Researcher: The target is the divalent-cation tolerance protein CutA from a Spirochaetaceae bacterium: MTSQPAVAITTSDPQRAPELARSIVGAGLAACVQLIPQIRSFYIWEGAVQDDAETLLLIKTDMALRDRLIGHITTVHSYDVPELVFLNIDDGLPAYLDWITTVLDIAEA

The starting antibody Fv, numbered sequentially along each chain, is: VH: DVQLQESGPSLVKPSQTLSLTCSVTGDSIEWKHWSWIRKFPGNRLEYMGYVFSEEFLFYNPSLKSRISITRDTSKNQYYLDLNSVTTEDTATYYCANYQLKYWGQGTLVTVSA VL: DIVLTQSPATLSVTPGNSVSLSCRASQSINKYLHWYQQKSHESPRLLIKFASKLESGIPSRFSGSGSGTDFTLSINSVETEDFGMYFCQQDKTELRTFGGGTKLEIK

This is the structural model for those sequences.
């Protein structure tokens, strides 16, 4: 299994975001989930521009868990089609990146 | 280390509710997902679902009208309730963690008149 | 549901010989495939996770390979304690599913 640390980005209702973060970490799908509260999301939906108050989740994970994380979030998320994108981590503090792979049990034996 | 132990009746009559308890030792059940799985005669395994909290849980769609998985963090236990059982619910029931690495020993529940 | 089809249903082998067990998924599950052993009157024991990663404490004669839809569990030089049921299990989705099992028995 080849390791590729990544940040997954999703959004949630503010009241559900803490439990979603705990669920993702508790499932072993992220080493860390950070919440950025009080974002405003502007987008077109059904022909109208929306302006929604949400919470942003920054999910420190690995691409080896991509499909599992997608499956988990789509199962527990309150939105029908939740925002979920992945950004590869090209570089970082080596000890921190090692910590991510260790916590997620991705490292080669 | 985490240990799981199923308990409950071994015989349940049709139309009744099958109720089982999983006692967890060696770790807190809070902030983790806990599963129920059953094994039918003939070696077919079926994932029943998990509980994380009252609002964060998952049930196998084939069971969702009959199943309830709950927890009591003060007792470090979680529970399975399966309503309106029939003889086809006869199986060995296992509790397990989310990753299905740690399993209880299993408890056979027979549904018979 | 993602269906896992295991073959053969029963495999008879003389200890010392090597065997391969097959698991085929009804759709791609990448490497989200795990292998279990279950002996009589015991709980399932995790052998291989993520198709090929040997679980700690499992003998090196066990190995796994595959990705996508076709997966193989190999046992090199089968020992007498290896007989029992073997199951594959996928967790690409929250609804985990299991294969029907392969019974490994001593010839």
């Amino acid at each position: 299994m080849t390791s590729q640390p990544a940040v997954a980005i999703t959004t949630s209702d503010p009241q559900r975001a803490p439990e979603l973060a705990r669920s993702i970490v508790g499932a072993g799908l992220a080493a860390c989930v950070q919440l950025i509260p009080q974002i405003r999301s502007f987008y077109i939906w059904e022909g109208a521009v929306q302006d929604d108050a949400e919470t942003l989740l920054l999910i420190k994970t690995d691409m080896a868990l991509r499909d599992r994380l997608i499956g988990h979030i789509t199962t527990v998320h309150s939105y029908d089609v939740p925002e979920l994108v992945f950004l590869n981590i090209d570089d970082g503090l080596p000890a921190y990146l090692d910590w991510i792979t260790t916590v997620l049990d991705i490292a080669e034996a | 280390d985490v240990q799981l132990q199923e308990s409950g009746p071994s015989l349940v009559k049709p139309s009744q509710t099958l109720s089982l308890t999983c006692s967890v030792t060696g770790d807190s059940i809070e902030w983790k997902h806990w599963s129920w799985i059953r094994k039918f005669p003939g070696n077919r395994l079926e994932y029943m679902g998990y509980v994380f909290s009252e609002e964060f849980l998952f049930y196998n769609p084939s069971l969702k009208s009959r199943i309830s998985i709950t927890r009591d963090t003060s007792k470090n236990q979680y529970y399975l309730d399966l309503n309106s059982v029939t003889t086809e619910d006869t199986a060995t029931y296992y509790c397990a963690n989310y990753q299905l690495k740690y399993w209880g020993q299993g408890t056979l529940v027979t549904v018979s008149a | 549901d993602i269906v896992l089809t295991q073959s053969p249903a029963t495999l008879s082998v003389t200890p010392g010989n090597s065997v391969s067990l097959s698991c085929r998924a009804s759709q791609s599950i990448n490497k989200y495939l795990h292998w279990y052993q279950q002996k009589s009157h015991e709980s399932p024991r995790l052998l291989i996770k993520f198709a090929s990663k040997l679980e700690s404490g499992i003998p090196s004669r066990f190995s796994g390979s595959g990705s996508g839809t076709d997966f193989t569990l190999s046992i090199n030089s089968v020992e007498t304690e290896d007989f029992g049921m073997y199951f594959c299990q996928q967790d690409k989705t929250e609804l985990r599913t299991f294969g029907g099992g392969t019974k490994l028995e001593i010839k």

Modeller: All structures and binding effects here are computed and would need experiments to confirm them.

Researcher: What comes of replacing light phenylalanine 50 with methionine?

Modeller: It is expected to help, and becomes the reference. Phe50, in CDR-L2, packs against the target's Met1 and Leu65, while methionine keeps only Met1. A flexible side chain may fit more easily, but the contacts don't explain the gain.

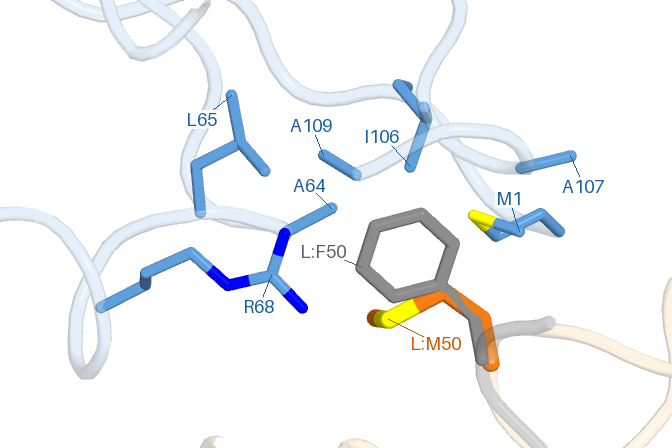
Light phenylalanine 50 to methionine near target Met1 and Leu65, with the old side chain gray, the new one orange and target residues blue. Here and below, any dashes link polar atoms that lie close in one sampled model; the text follows the consensus of the predictions, so the two can differ.

Researcher: And heavy glutamate 55 to aspartate, with light arginine 96 to tyrosine?

Modeller: The pair is predicted to be beneficial and is carried forward. The shorter Asp55 gives up a salt bridge to target Arg16, only grazing it. Neither residue at light 96 makes a steady contact here, but light Glu94 gains a hydrogen bond to target Thr75. Removing positive charge near target Arg68 might help, though neither replacement can be credited alone.

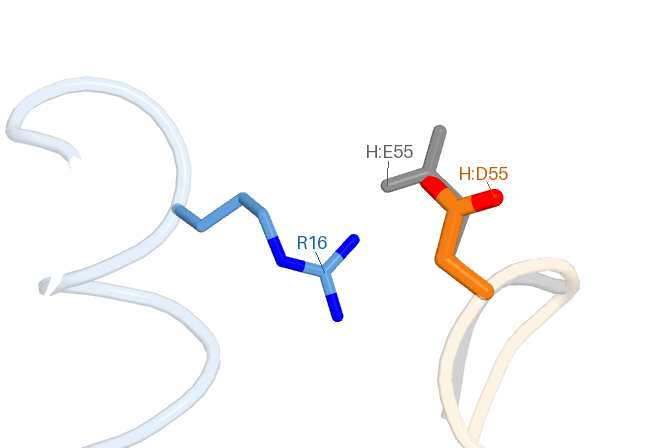
Heavy glutamate 55 to aspartate, beside target Arg16.

Researcher: What about light glutamate 94 to tyrosine?

Modeller: By the model, that is far less likely to bind. Glu94, in CDR-L3, lies against target Gly71 and His72 and hydrogen-bonds to His72 and Thr75. With tyrosine there is no reliable pose; a bulky ring may be unable to substitute for the carboxylate.

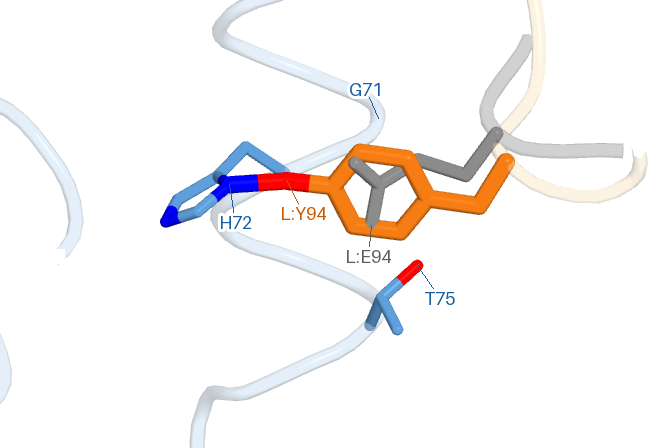
Light glutamate 94 to tyrosine, with target Gly71, His72 and Thr75.

Researcher: The next step is light tyrosine 32 to isoleucine.

Modeller: It scores below the reference. Tyr32, in CDR-L1, hydrogen-bonds to the target backbone at Ala64, Arg66 and Asp67, and packs against Ala64, Asp67 and Arg68. Isoleucine, short and nonpolar, merely brushes Ala64. Light Lys92 gains a salt bridge to target Asp67, apparently too little compensation.

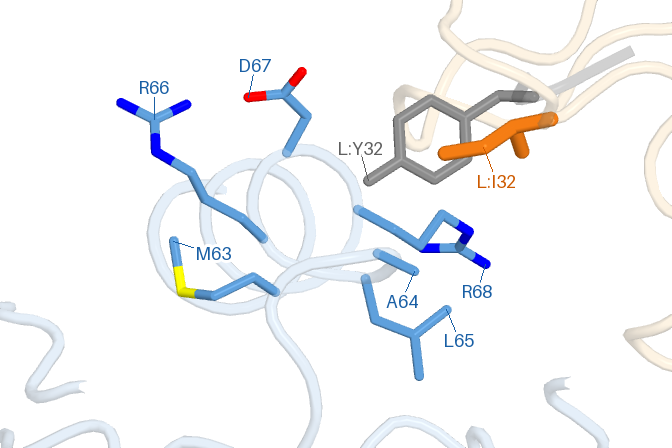
Light tyrosine 32 to isoleucine, beside target Met63 through Arg68.

Researcher: How does heavy aspartate 55 to tyrosine fare?

Modeller: It is predicted to be neutral, so aspartate stays. The ring packs against target Arg16, which aspartate hardly reaches, but heavy Phe56 loses its own contact with that arginine. One contact may simply displace another.

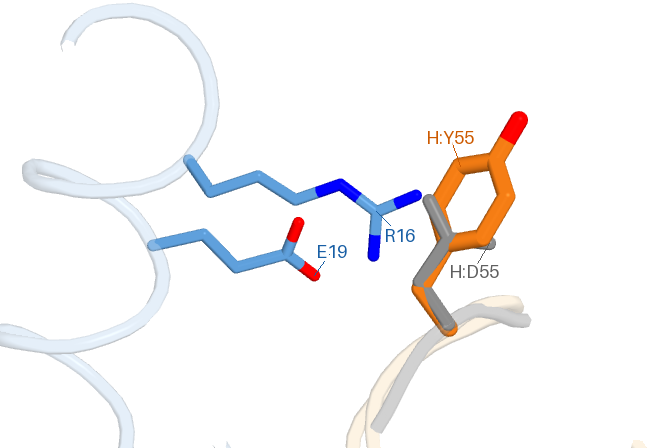
Heavy aspartate 55 to tyrosine, near target Arg16 and Glu19.

Researcher: And heavy phenylalanine 56 to tyrosine?

Modeller: That is expected to hurt badly. Phe56, in CDR-H2, nestles among the target's helical residues Arg16, Glu19, Leu20, Ser23 and Val76. The variant cannot be placed with confidence. Perhaps this partly hydrophobic site has no room or partner for a hydroxyl.

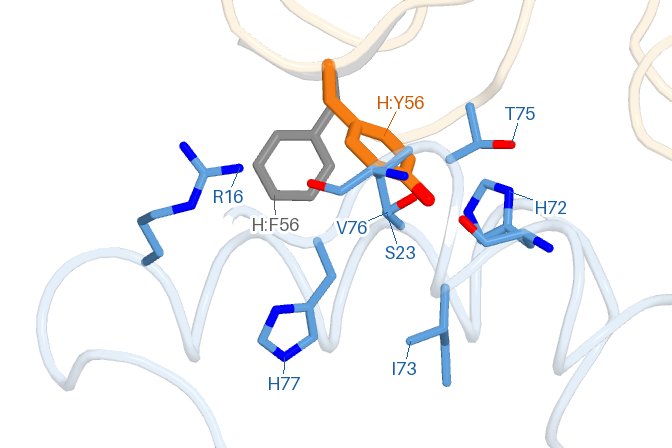
Heavy phenylalanine 56 to tyrosine, overlaid on the earlier pose, with target residues including Arg16, Ser23 and Val76.

Researcher: What does light lysine 53 to glycine do?

Modeller: The replacement is predicted to be strongly deleterious. Lys53, in CDR-L2, forms a salt bridge with target Asp105, whereas glycine makes no lasting contact. Hydrogen bonds from heavy Tyr50 to target His72 and light Glu94 to target Thr75 also disappear, suggesting that the charge pair steadies the wider interface.

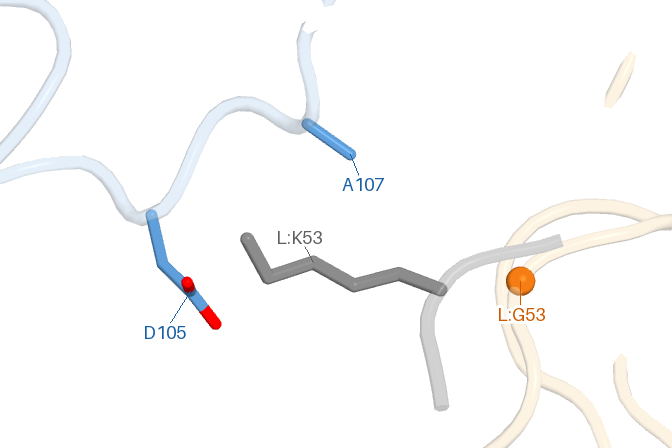
Light lysine 53 to glycine, near target Asp105 and Ala107.

Researcher: What about heavy phenylalanine 58 to leucine, together with light lysine 49 to arginine?

Modeller: They are predicted to be tolerated but bring no gain, so neither is kept. Leucine still packs against target Thr75, and arginine preserves the framework lysine's salt bridge to target Asp105. Each retains the old chemistry, although hydrogen bonds to target His72 and Arg66 lapse elsewhere.

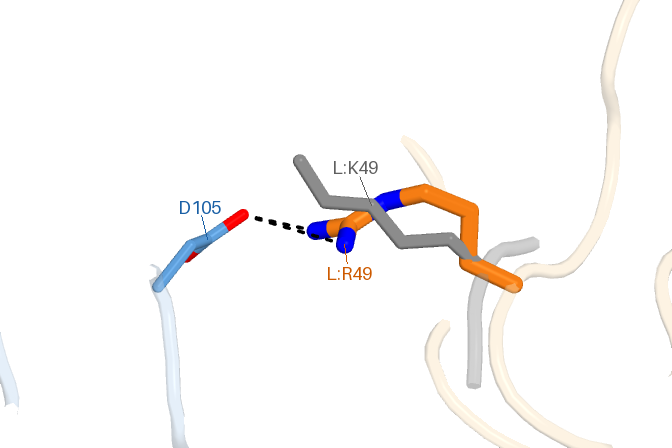
Light lysine 49 to arginine, beside target Asp105.

Researcher: Next come heavy phenylalanine 52 to proline and light tyrosine 32 to arginine.

Modeller: This scores far below the reference, with no dependable pose. Phe52 had packed against target Glu19, Arg22 and Ser23; proline removes that ring and could distort CDR-H2. Arginine abandons Tyr32's fit along the target backbone and could repel target Arg68. Either or both may be responsible.

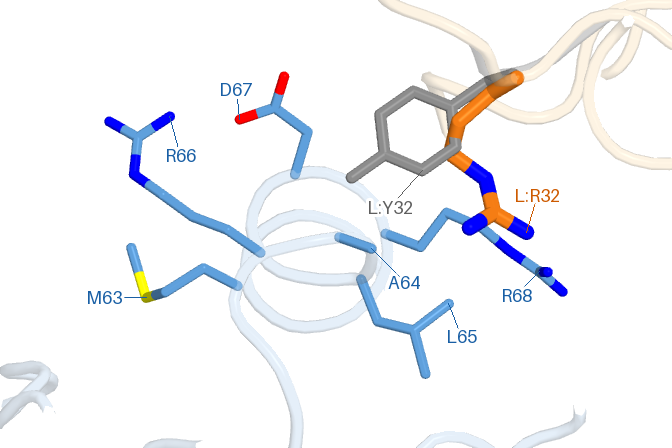
Light tyrosine 32 to arginine, overlaid on the earlier pose beside target Met63 through Arg68.

Researcher: And light tyrosine 32 to phenylalanine, with light serine 52 to lysine?

Modeller: The combination is predicted to be very damaging. Phenylalanine packs against target Ala64 and Leu65 but loses tyrosine's hydrogen bonds to the backbone. Light 52 has no steady contact before or after. The missing hydroxyl is a plausible cause, though the lysine's effect cannot be separated.

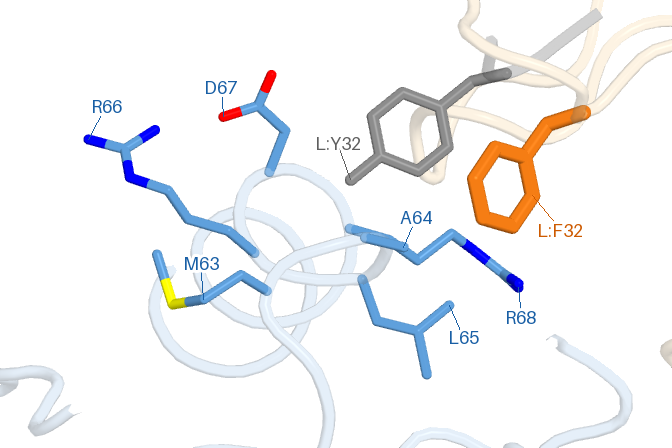
Light tyrosine 32 to phenylalanine, with target Met63 through Arg68.

Researcher: How about light lysine 49 to asparagine?

Modeller: Binding becomes much less likely, by the model. Lysine pairs with target Asp105, while the short, neutral asparagine yields no trustworthy pose. Since arginine kept that bridge in a tolerated step, the position probably needs a long, positive side chain.

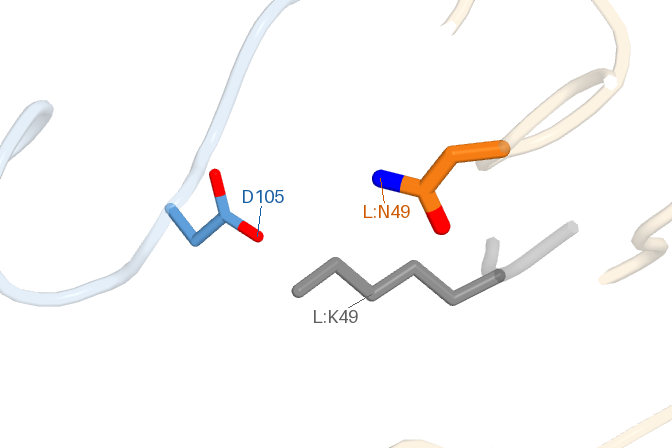
Light lysine 49 to asparagine, near target Asp105.

Researcher: What happens with heavy tryptophan 31 to aspartate?

Modeller: It is predicted to be advantageous, giving a new reference. Trp31, in CDR-H1, packs against target Arg22, whereas aspartate forms a salt bridge with it. Light Asp91 also gains a backbone hydrogen bond to target Arg68. Arg22 seems better served by an opposite charge than by a ring.

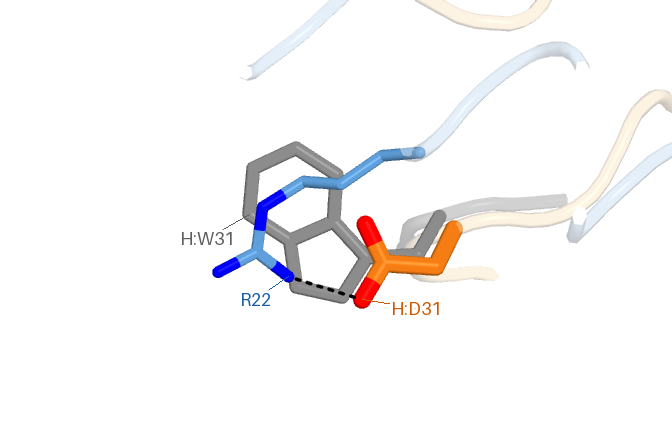
Heavy tryptophan 31 to aspartate, beside target Arg22.

Researcher: And light glutamate 94 to tyrosine on this reference?

Modeller: Again it is expected to hurt greatly. Here Glu94 forms a salt bridge with target Arg68, hydrogen-bonds to His72 and packs along Gly71, His72 and Thr75. Tyrosine retains only the packing on Thr75, and several hydrogen bonds vanish elsewhere. Both steps suggest that the carboxylate matters.

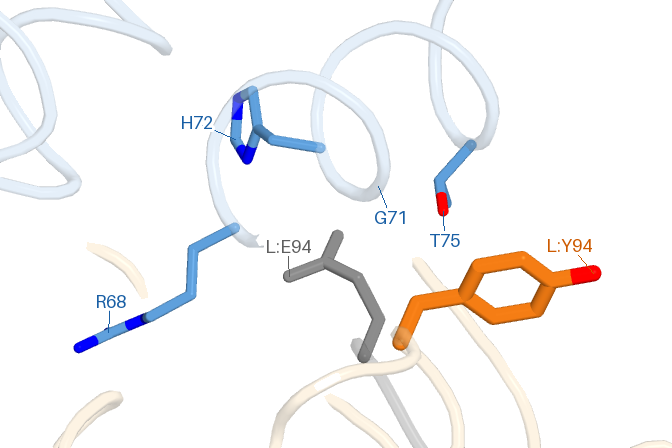
Light glutamate 94 to tyrosine, with target Arg68, Gly71, His72 and Thr75.

Researcher: What about heavy histidine 33 to isoleucine?

Modeller: The model makes it less likely to bind. His33, in CDR-H1, hydrogen-bonds to target Ser23 and packs against Ser23, Ala27 and His72. Isoleucine touches only Ala27, and heavy Tyr98 and light Glu94 lose their hydrogen bonds to target His72. The polar ring may help organize its neighbours.

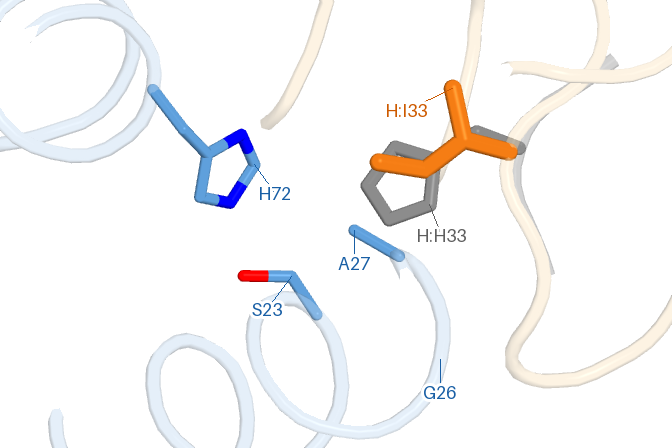
Heavy histidine 33 to isoleucine, among target Ser23, Gly26, Ala27 and His72.

Researcher: And heavy serine 53 to aspartate, with heavy tyrosine 98 to valine?

Modeller: That pair scores far below the reference, and its pose is uncertain. Ser53 hydrogen-bonds to target Glu19, which aspartate could repel. Tyr98, in CDR-H3, packs against target Ala27 and Arg68 and hydrogen-bonds to Arg68 and His72; valine lacks its reach and hydroxyl. The blame cannot be apportioned.

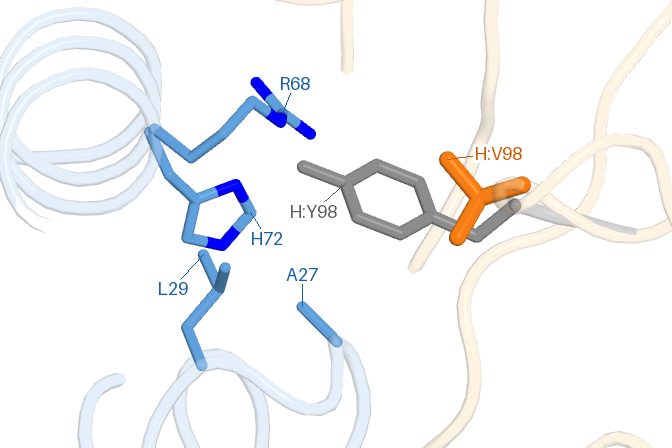
Heavy tyrosine 98 to valine, overlaid on the earlier pose with target Ala27, Leu29, Arg68 and His72.

Researcher: What does heavy aspartate 31 to tyrosine do?

Modeller: It is predicted to be deleterious, so aspartate remains. The salt bridge to target Arg22 gives way to packing, as with the original tryptophan, supporting a preference for negative charge here.

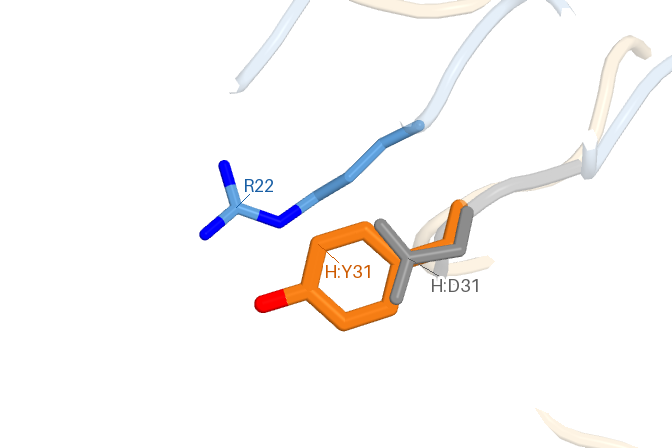
Heavy aspartate 31 to tyrosine, beside target Arg22.

Researcher: Which design comes out best overall?

Modeller: The one carrying heavy Asp31 and Asp55 with light Met50 and Tyr96: VH: DVQLQESGPSLVKPSQTLSLTCSVTGDSIEDKHWSWIRKFPGNRLEYMGYVFSEDFLFYNPSLKSRISITRDTSKNQYYLDLNSVTTEDTATYYCANYQLKYWGQGTLVTVSA VL: DIVLTQSPATLSVTPGNSVSLSCRASQSINKYLHWYQQKSHESPRLLIKMASKLESGIPSRFSGSGSGTDFTLSINSVETEDFGMYFCQQDKTELYTFGGGTKLEIK

It scores far above the start, with moderate confidence in its predicted interface. In this structure light Tyr96 hydrogen-bonds to target Arg68.

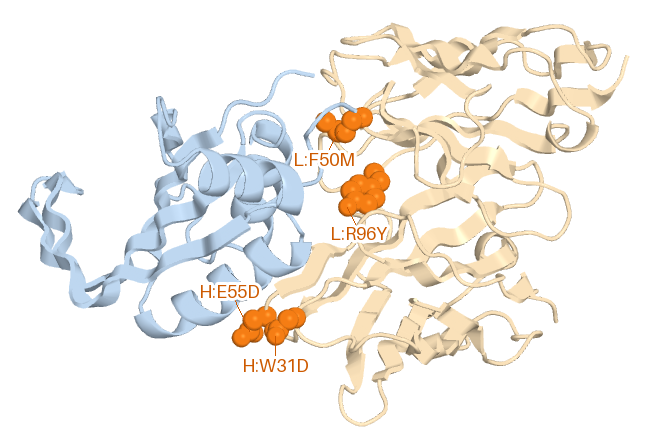
The final complex, with the target pale blue, the binder pale orange and side chains differing from the start as orange spheres.

Researcher: So what does this target want from a binder?

Modeller: The predictions favor complementary charges: aspartate at heavy 31 for target Arg22, glutamate at light 94 for target Arg68 and His72, and long positive side chains at light 49 and 53 for target Asp105. They also favor particular rings: phenylalanine at heavy 56 against target Leu20 and Val76, histidine at heavy 33 for target Ser23, and tyrosine at light 32 for the target backbone around Ala64 to Asp67. Methionine suits light 50, beside target Met1.

Heavy Phe52, Ser53 and Tyr98 look worth keeping, though they change only in paired steps, while heavy 55 and 58 appear more forgiving. The predictions argue against trading those salt bridges for neutral side chains, stripping hydrogen-bonding groups from light 32 or heavy 33, and adding a hydroxyl at heavy 56.